Minibinder mutants against a tail fiber assembly protein from Enterobacteriaceae

Target, the tail fiber assembly protein: MKANKYVYSPTENAFYPVEMHDVYESAGSWPDDTVDVKDSVYAEFGAKTPPEGKQRVAGKNGRPVWVAAPAPDAEMLVAIAESERKRLMASTSERIEWLTAALEDGDISEAESAELEAQRAYRTALRRLDLTAPKIKWPEVPRSVA

Starting design, an 80-residue minibinder: SMSQAEEVAKLTNILLKLLGPVIVLIKHISEEDLQGVKDLVNKFFDYVEKFDEEGSLSDEEIQEMAEILIEIWDYINKYQ

Structure prediction before any mutation:
């Protein structure tokens, strides 16, 4: 019989490697309610990111199950959107700087000049987004020309 | 009974097996928590270096190495 590599604690809603049992015992923190689980259970419920909109909880039988995750609160959603806007602003600003240098050097193509206009409009749209809106209307990312 | 060298090697082997899961979570971890994991790994290997240089560690230092492994697993669990 192949020995399982993990146990699950319903109370902690967490997996523990069997190889760390002695480490946890010496610290006095190995959970009292562990159950052996197949490696495939760990692979599905522990080793990978939860399915979109799901969270792991202990089921009635003490084994992990996926249930609907609670919706993020409005403050968390704004923080996520602020982080995304910051990333997009940095990317478009870097591209604009590159295209502006080509324009100043007299080395800009007609396609690059059109892209520069699009990138500037995109950056303005990003700055003006209402990140508190229920559905944020992210502007389409301009295509970068070769 | 297990020698101190065997115990340090056992704890180090466990750390090495945890690095795979750590690498996977890099794509999802906050910068603050990533720094926390890096600091724990560095502290663990500081104890390994001390053992190599001095030939021994205190019982408390070995216990701290074990507790570092628990903390790293806690980070892994947070993002699982």
């Amino acid at each position: 019989m192949k020995a399982n590599k993990y146990v699950y604690s319903p109370t902690e809603n967490a997996f523990y490697p069997v190889e760390m049992h002695d480490v946890y015992e010496s610290a006095g923190s190995w959970p009292d309610d562990t159950v052996d689980v197949k490696d495939s259970v760990y692979a599905e419920f522990g080793a990978k990111t939860p399915p979109e909109g799901k969270q792991r909880v202990a089921g009635k039988n003490g084994r992990p199950v996926w249930v609907a995750a609670p919706a993020p609160d409005a403050e968390m959603l704004v923080a996520i959107a602020e982080s995304e806007r910051k990333r997009l602003m940095a990317s478009t600003s870097e591209r604009i700087e590159w295209l502006t240098a080509a324009l100043e050097d007299g080395d800009i193509s007609e396609a690059e000049s059109a892209e520069l206009e699009a990138q500037r409009a995109y950056r303005t749209a990003l700055r003006r987004l209402d990140l508190t809106a229920p559905k944020i209307k992210w502007p389409e990312v301009p295509r970068s020309v070769a | 009974s297990m020698s101190q060298a065997e115990e340090v090697a056992k704890l180090t082997n466990i750390l090495l097996k945890l690095l795979g899961p750590v690498i996977v979570l890099i794509k999802h971890i906050s910068e603050e928590d990533l720094q926390g994991v890096k600091d724990l790994v560095n502290k663990f290997f500081d104890y390994v270096e001390k053992f190599d240089e001095e030939g021994s560690l205190s019982d408390e230092e070995i216990q701290e190495m074990a507790e570092i492994l628990i903390e790293i697993w806690d980070y892994i669990n947070k993002y699982q």

The binder meets the target with its first and third helices. On helix 1, I14 and L18 lie against target M20, while K10 and K17 form salt bridges with target D22 and E19, respectively. On helix 3, I70 rests on target V23 and Y24, and W73 sits among target Y6, F15, Y16, P17, M20 and Y42. Both W73 and N77 hydrogen-bond to the backbone of target F15. The binder's last residue, Q80, hydrogen-bonds to target Y42 and lies against G46.

All structures and binding changes described here are computational predictions, not experimental observations. Each mutant is made from and compared with the baseline, the best design up to that point.

1. I14V is predicted to weaken binding severely. The baseline isoleucine on helix 1 touches target M20, and the mutant has no reliably placed complex. Valine is just one carbon smaller, which suggests that this hydrophobic contact depends on a close fit. The starting design remains the baseline.

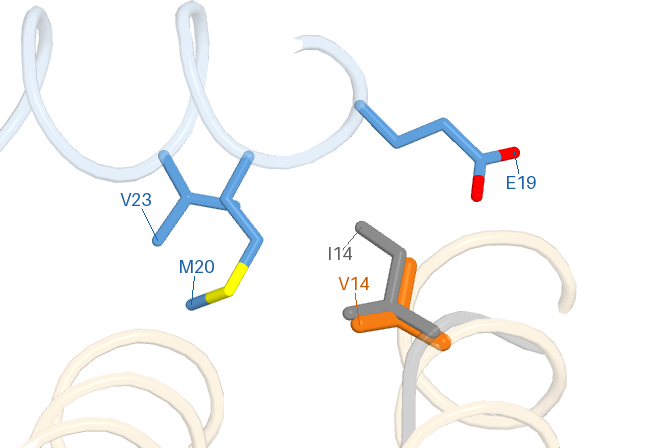
I14V is overlaid on the baseline pose near target E19, M20 and V23, with the old side chain in gray, the new one in orange and target residues in blue. Each close-up shows one of several predicted models, with close polar atoms joined by dashes; the text follows the consensus of the predictions, so the two can differ.

2. I70L+D74V scores far below the baseline and is dropped. On helix 3, I70 covers target V23 and Y24, while D74 only grazes Y24. The mutant's position on the target is uncertain. Leucine branches differently from isoleucine and may fit less well, and valine is a poor helix former, but the two effects cannot be separated.

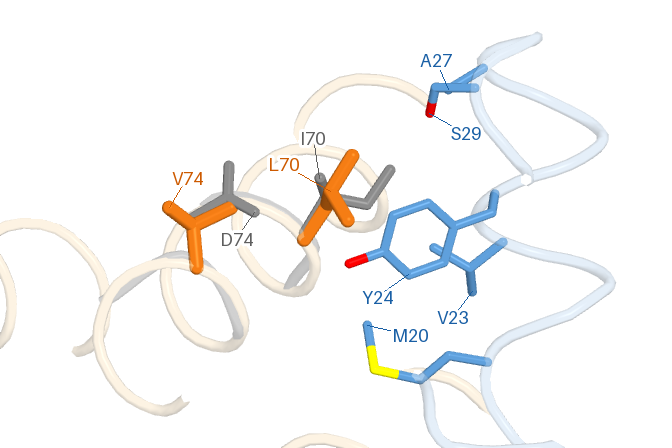
I70L+D74V is overlaid on the baseline pose beside target M20, V23, Y24, A27 and S29.

3. L18N+Q80E is expected to hurt binding badly and is not kept. No dependable binding mode emerges. L18N puts a polar amide where leucine lay against target M20, and Q80E puts a negative charge where glutamine hydrogen-bonded to target Y42. Either mutation could be responsible.

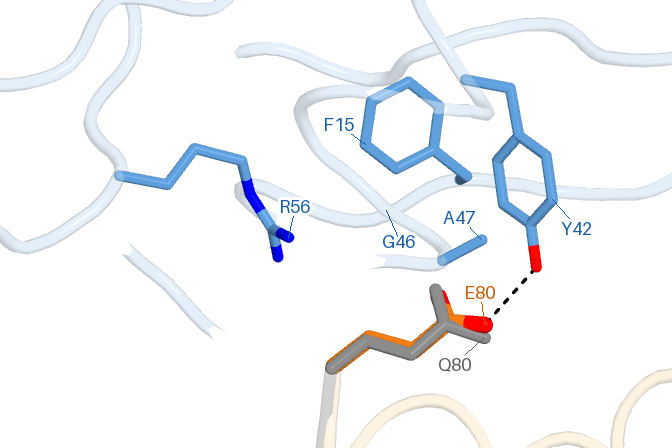
Q80E is shown with target F15, Y42, G46, A47 and R56.

4. With I14W+K17H, predicted binding is greatly reduced, and the baseline stands. The original residues supply the I14 contact with target M20 and the K17 salt bridge to target E19, whereas the mutant cannot be placed with confidence. Tryptophan may be too bulky for position 14, although the pair does not isolate that effect.

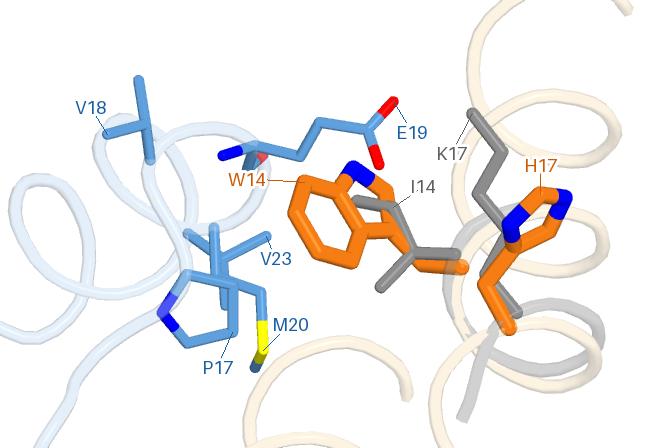
I14W+K17H is overlaid on the baseline pose near target P17, V18, E19, M20 and V23.

5. S3T+K17H is predicted to strengthen binding and becomes the baseline. H17 stays against target E19, trading the lysine's salt bridge for a hydrogen bond, and binder I14 now reaches E19 as well. Position 3, in a loop, has no lasting contact with the target before or after. Neither mutation can be credited alone, but the tolerance of histidine here points to I14W as the likelier problem in mutant 4.

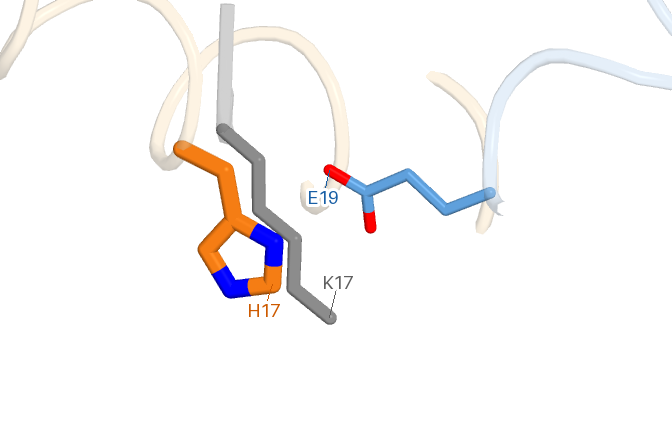
K17H is shown next to target E19.

6. I14F is predicted to destabilize the complex strongly and is discarded. Isoleucine fits against target E19 and M20, but with phenylalanine no clear binding mode is found. Smaller and larger hydrophobic residues have now both fared poorly, so shape appears to matter here beyond hydrophobicity alone.

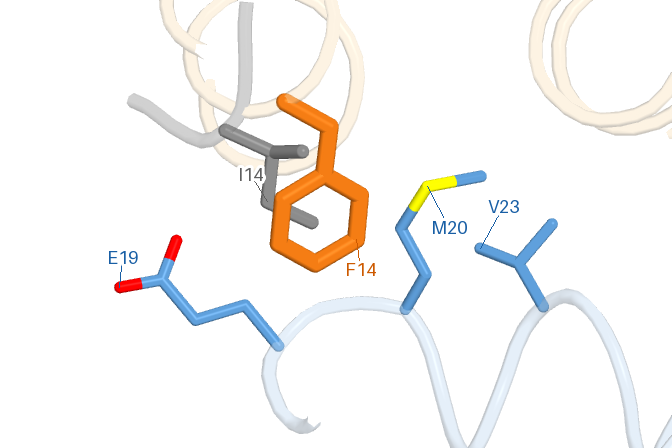
I14F is shown among target E19, M20 and V23.

7. N77E scores well below the baseline, by a large margin, and is not carried forward. In the current baseline, N77 on helix 3 only brushes target A14 and F15. Glutamate lies against A14, hydrogen-bonds to the F15 backbone and forms a salt bridge with target R56, while binder Q80 loses its close packing with target Y42. These mostly added contacts do not explain the loss. The cost of stripping water from a carboxylate is one possibility.

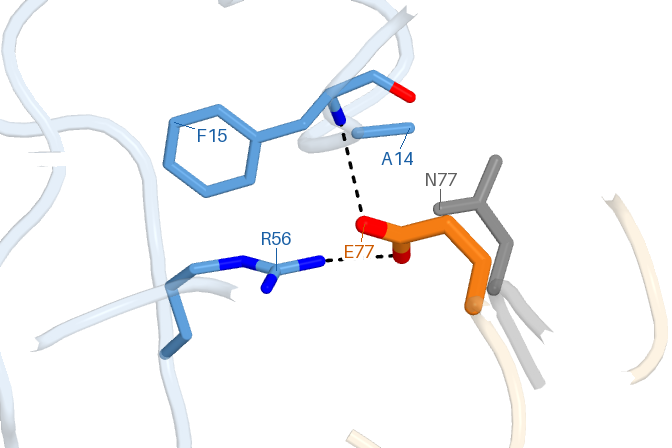
N77E is shown with target A14, F15 and R56.

8. Predicted binding falls sharply with A66D, leaving the baseline as it is. A66 on helix 3 touches target V23, and the mutant has no trustworthy pose. Aspartate would put a negative charge against a hydrophobic side chain, on a target helix that already carries the acidic E19 and D22, which is plausibly unfavorable.

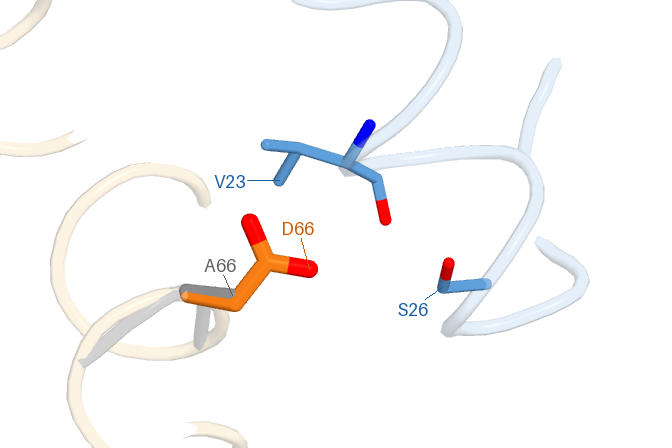
A66D is overlaid on the baseline pose beside target V23 and S26.

9. I14F+W73M is expected to hurt considerably and is set aside. Here F14 does find a place, against target E19, M20 and V23. M73 touches only target P17 and Y24, giving up the tryptophan's contacts with Y6, F15, Y16 and M20 and its backbone hydrogen bond. Binder Q80 also leaves target Y42, and new contacts from binder H28 to target T49 and binder N77 to target A14 do not compensate. Because I14F is very damaging alone, the share due to W73M is unknown.

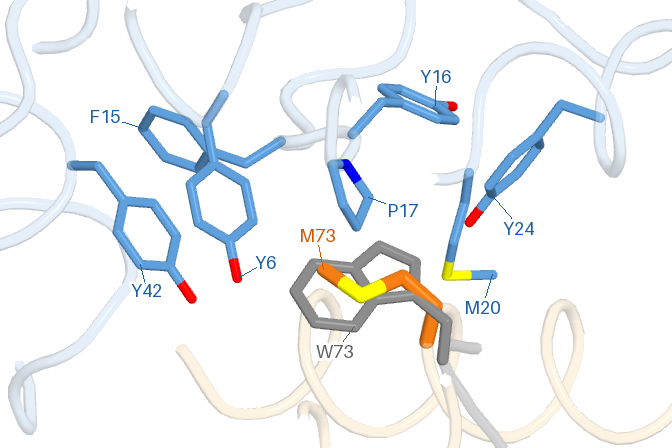
W73M is shown with target Y6, F15, Y16, P17, M20, Y24 and Y42.

10. K10Y+Q80L is predicted to weaken binding greatly and is rejected. The mutant has no well-defined pose. Tyrosine cannot reproduce the salt bridge from K10 to target D22, and the leucine side chain cannot replace the hydrogen bond from Q80 to target Y42. Polar interactions are thus removed at both ends of the interface, and their separate costs are unresolved.

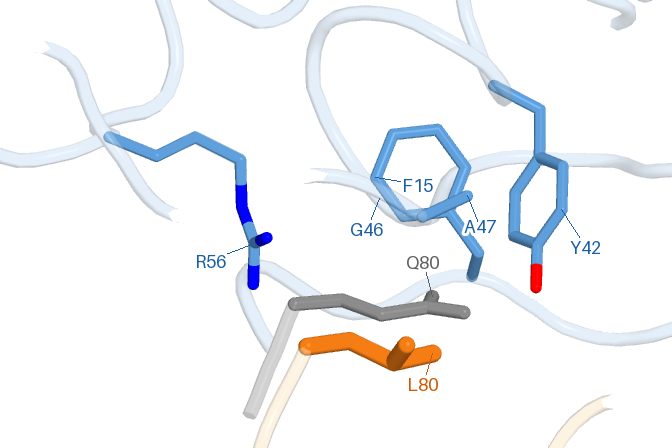
Q80L is shown with target F15, Y42, G46, A47 and R56.

11. A66P leaves predicted binding essentially unchanged and is not adopted. Proline keeps the alanine's contact with target V23, and binder H28 comes to rest on target T49. Since proline usually disturbs helices, its tolerance suggests that A66D suffers more from its charge than from poor helix formation.

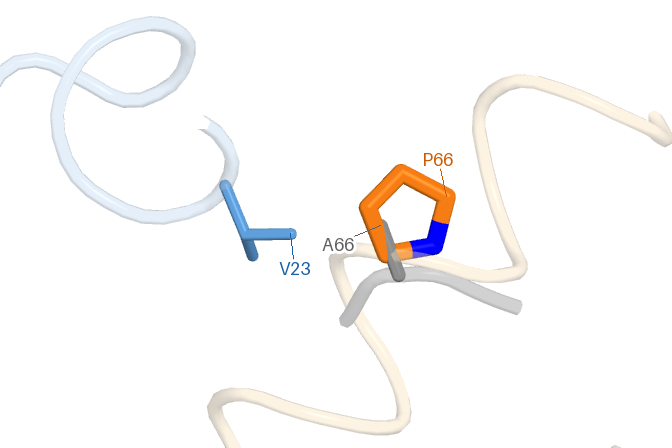
A66P is shown next to target V23.

12. A66K scores above the baseline and replaces it. Lysine retains the contact with target V23 and adds a hydrogen bond to target S26. Elsewhere, binder H28 meets target T49 and binder Q80 gains a hydrogen bond to the backbone of target G46. Lysine probably suits this position because its carbon chain can cover the valine while its amine reaches the serine. The H28 contact also appears with the neutral A66P, so it is unlikely to explain the gain.

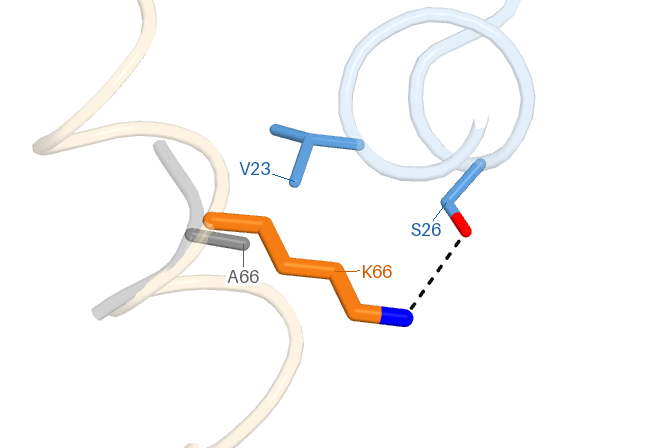
A66K is shown with target V23 and S26.

13. W73Y+N77L is expected neither to help nor to hurt, so the baseline is retained. Y73 preserves the hydrogen bond to the target F15 backbone and the contacts with F15, Y16, P17 and M20, but does not reach Y6 or Y42. L77 lies against target Y16, a firmer contact than the asparagine made. Binder Q80 exchanges its hydrogen bonds to target Y42 and G46 for one to the F15 backbone, and binder H28 leaves target T49. Tyrosine, also an aromatic hydrogen-bond donor, seems a workable substitute, though L77 may be offsetting a loss.

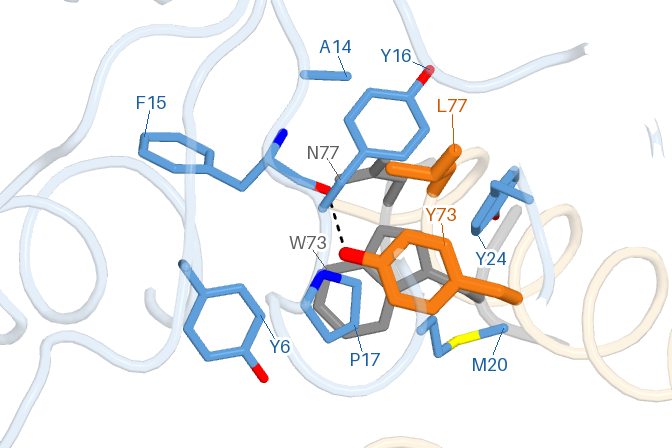
W73Y+N77L is shown with target Y6, A14, F15, Y16, P17, M20 and Y24.

14. H28E+N77S scores about level with the baseline and is not kept. On helix 1, E28 touches target T49 just as histidine did. S77 only skims target F15, and the asparagine was little more engaged. Neither original side chain appears essential.

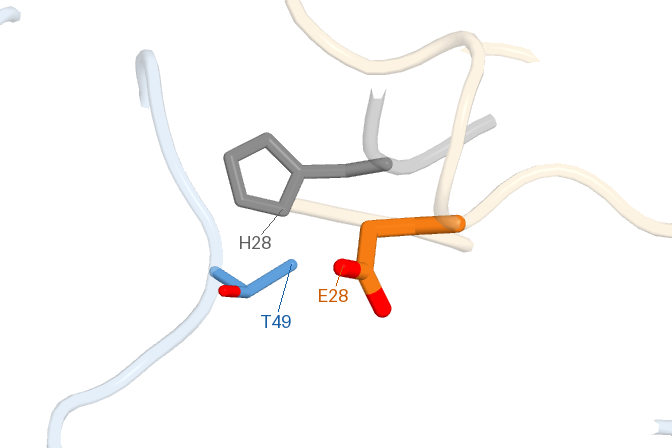
H28E is shown next to target T49.

15. W73L is predicted to weaken binding, and tryptophan stays. Leucine touches target Y16, P17, M20 and Y24 but loses Y6, F15 and Y42, and its side chain cannot hydrogen-bond to the F15 backbone. Binder N77 moves against target A14, while the backbone of binder Q80 loses a hydrogen bond to target R56. This single mutation, read alongside the methionine and tyrosine mutants, suggests that the site favors an aromatic ring bearing a hydrogen-bond donor.

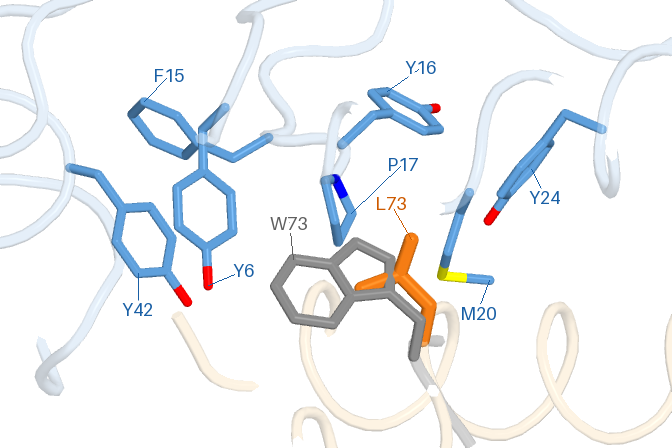
W73L is shown with target Y6, F15, Y16, P17, M20, Y24 and Y42.

16. P21S+N77Q is predicted to stabilize the complex and becomes the baseline. Glutamine, one carbon longer than asparagine, turns a marginal contact into a hydrogen bond with the target F15 backbone. It does so without the charge of the similarly sized glutamate in mutant 7. On helix 1, S21 lightly touches target Y6 and Y42, where proline had no persistent contact, and removing the proline may also relax the helix. The gain belongs to the pair.

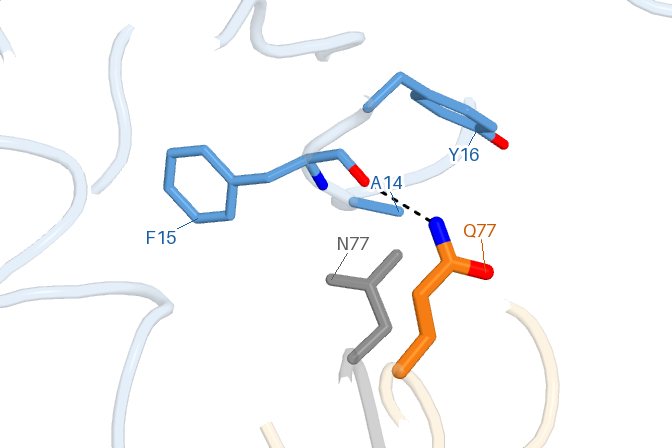
N77Q is shown with target A14, F15 and Y16.

17. With T3S+H17K, predicted binding is about the same, and the baseline is kept. Position 3 again has no stable contact with the target, and K17 restores the salt bridge to target E19 in place of the histidine's hydrogen bond. This reverses mutant 5 without an evident cost, so the earlier gain may depend on the surrounding sequence. The contacts do not explain the difference.

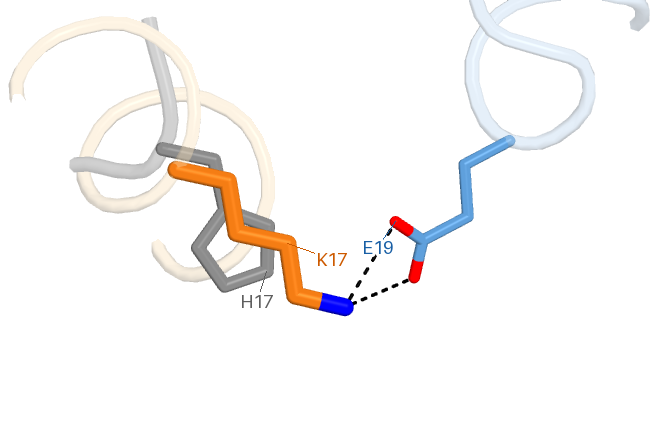
H17K, from the T3S+H17K mutant, is shown next to target E19.

18. H17K alone also leaves predicted binding largely unchanged, and histidine is retained. Both side chains lie against target E19, histidine with a hydrogen bond and lysine with a salt bridge. In this background the two appear interchangeable as partners for the glutamate.

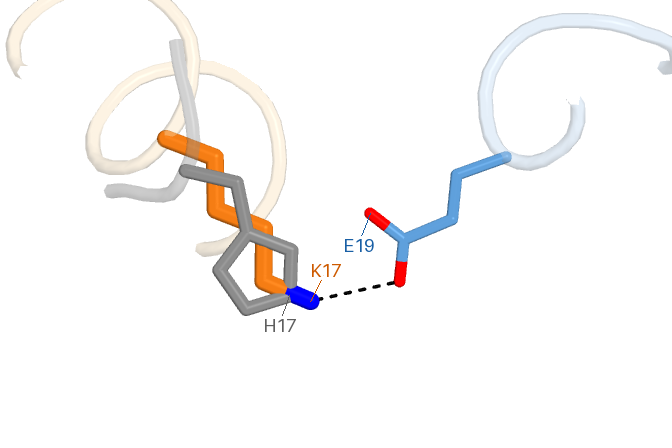
H17K, as a single mutation, is shown next to target E19.

The best design overall is mutant 16, which carries S3T+K17H+P21S+A66K+N77Q. It has a confidently modelled interface and is predicted to bind far better than the starting design.

Final design: SMTQAEEVAKLTNILLHLLGSVIVLIKHISEEDLQGVKDLVNKFFDYVEKFDEEGSLSDEEIQEMKEILIEIWDYIQKYQ

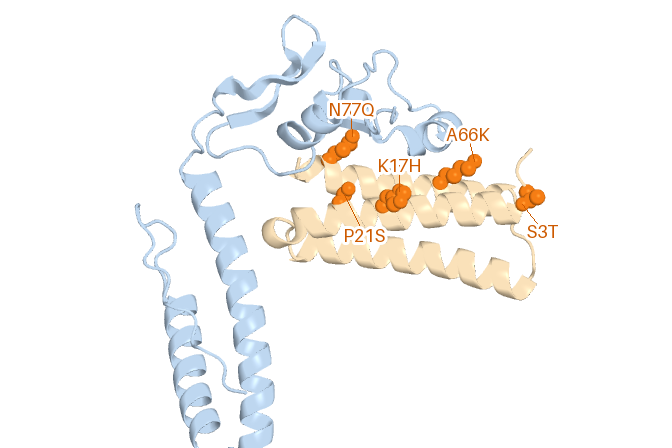
The whole final complex is shown with the target in pale blue, the binder in pale orange and the side chains that differ from the start as orange spheres.

Against this target, the predictions favor a closely fitted hydrophobic center bordered by polar contacts. Binder position 73 is best served by an aromatic hydrogen-bond donor that covers target F15, Y16, P17 and M20 and bonds to the F15 backbone. Tryptophan does this, as does tyrosine when paired with L77. Position 14 favors isoleucine against target E19 and M20. L18 on target M20 and I70 on target V23 and Y24 are worth keeping, although each is changed only in a double mutant.

At the border, the predictions favor lysine at position 66, spanning target V23 and S26, and either histidine or lysine at 17, facing target E19. Glutamine at 77, together with serine at 21, is also favored. K10 and Q80 maintain polar links to target D22 and Y42, with evidence again limited to double mutants. The changes to avoid are a smaller or aromatic residue at 14, an aliphatic residue at 73, aspartate at 66, and glutamate at 77, even though it can form a salt bridge with target R56.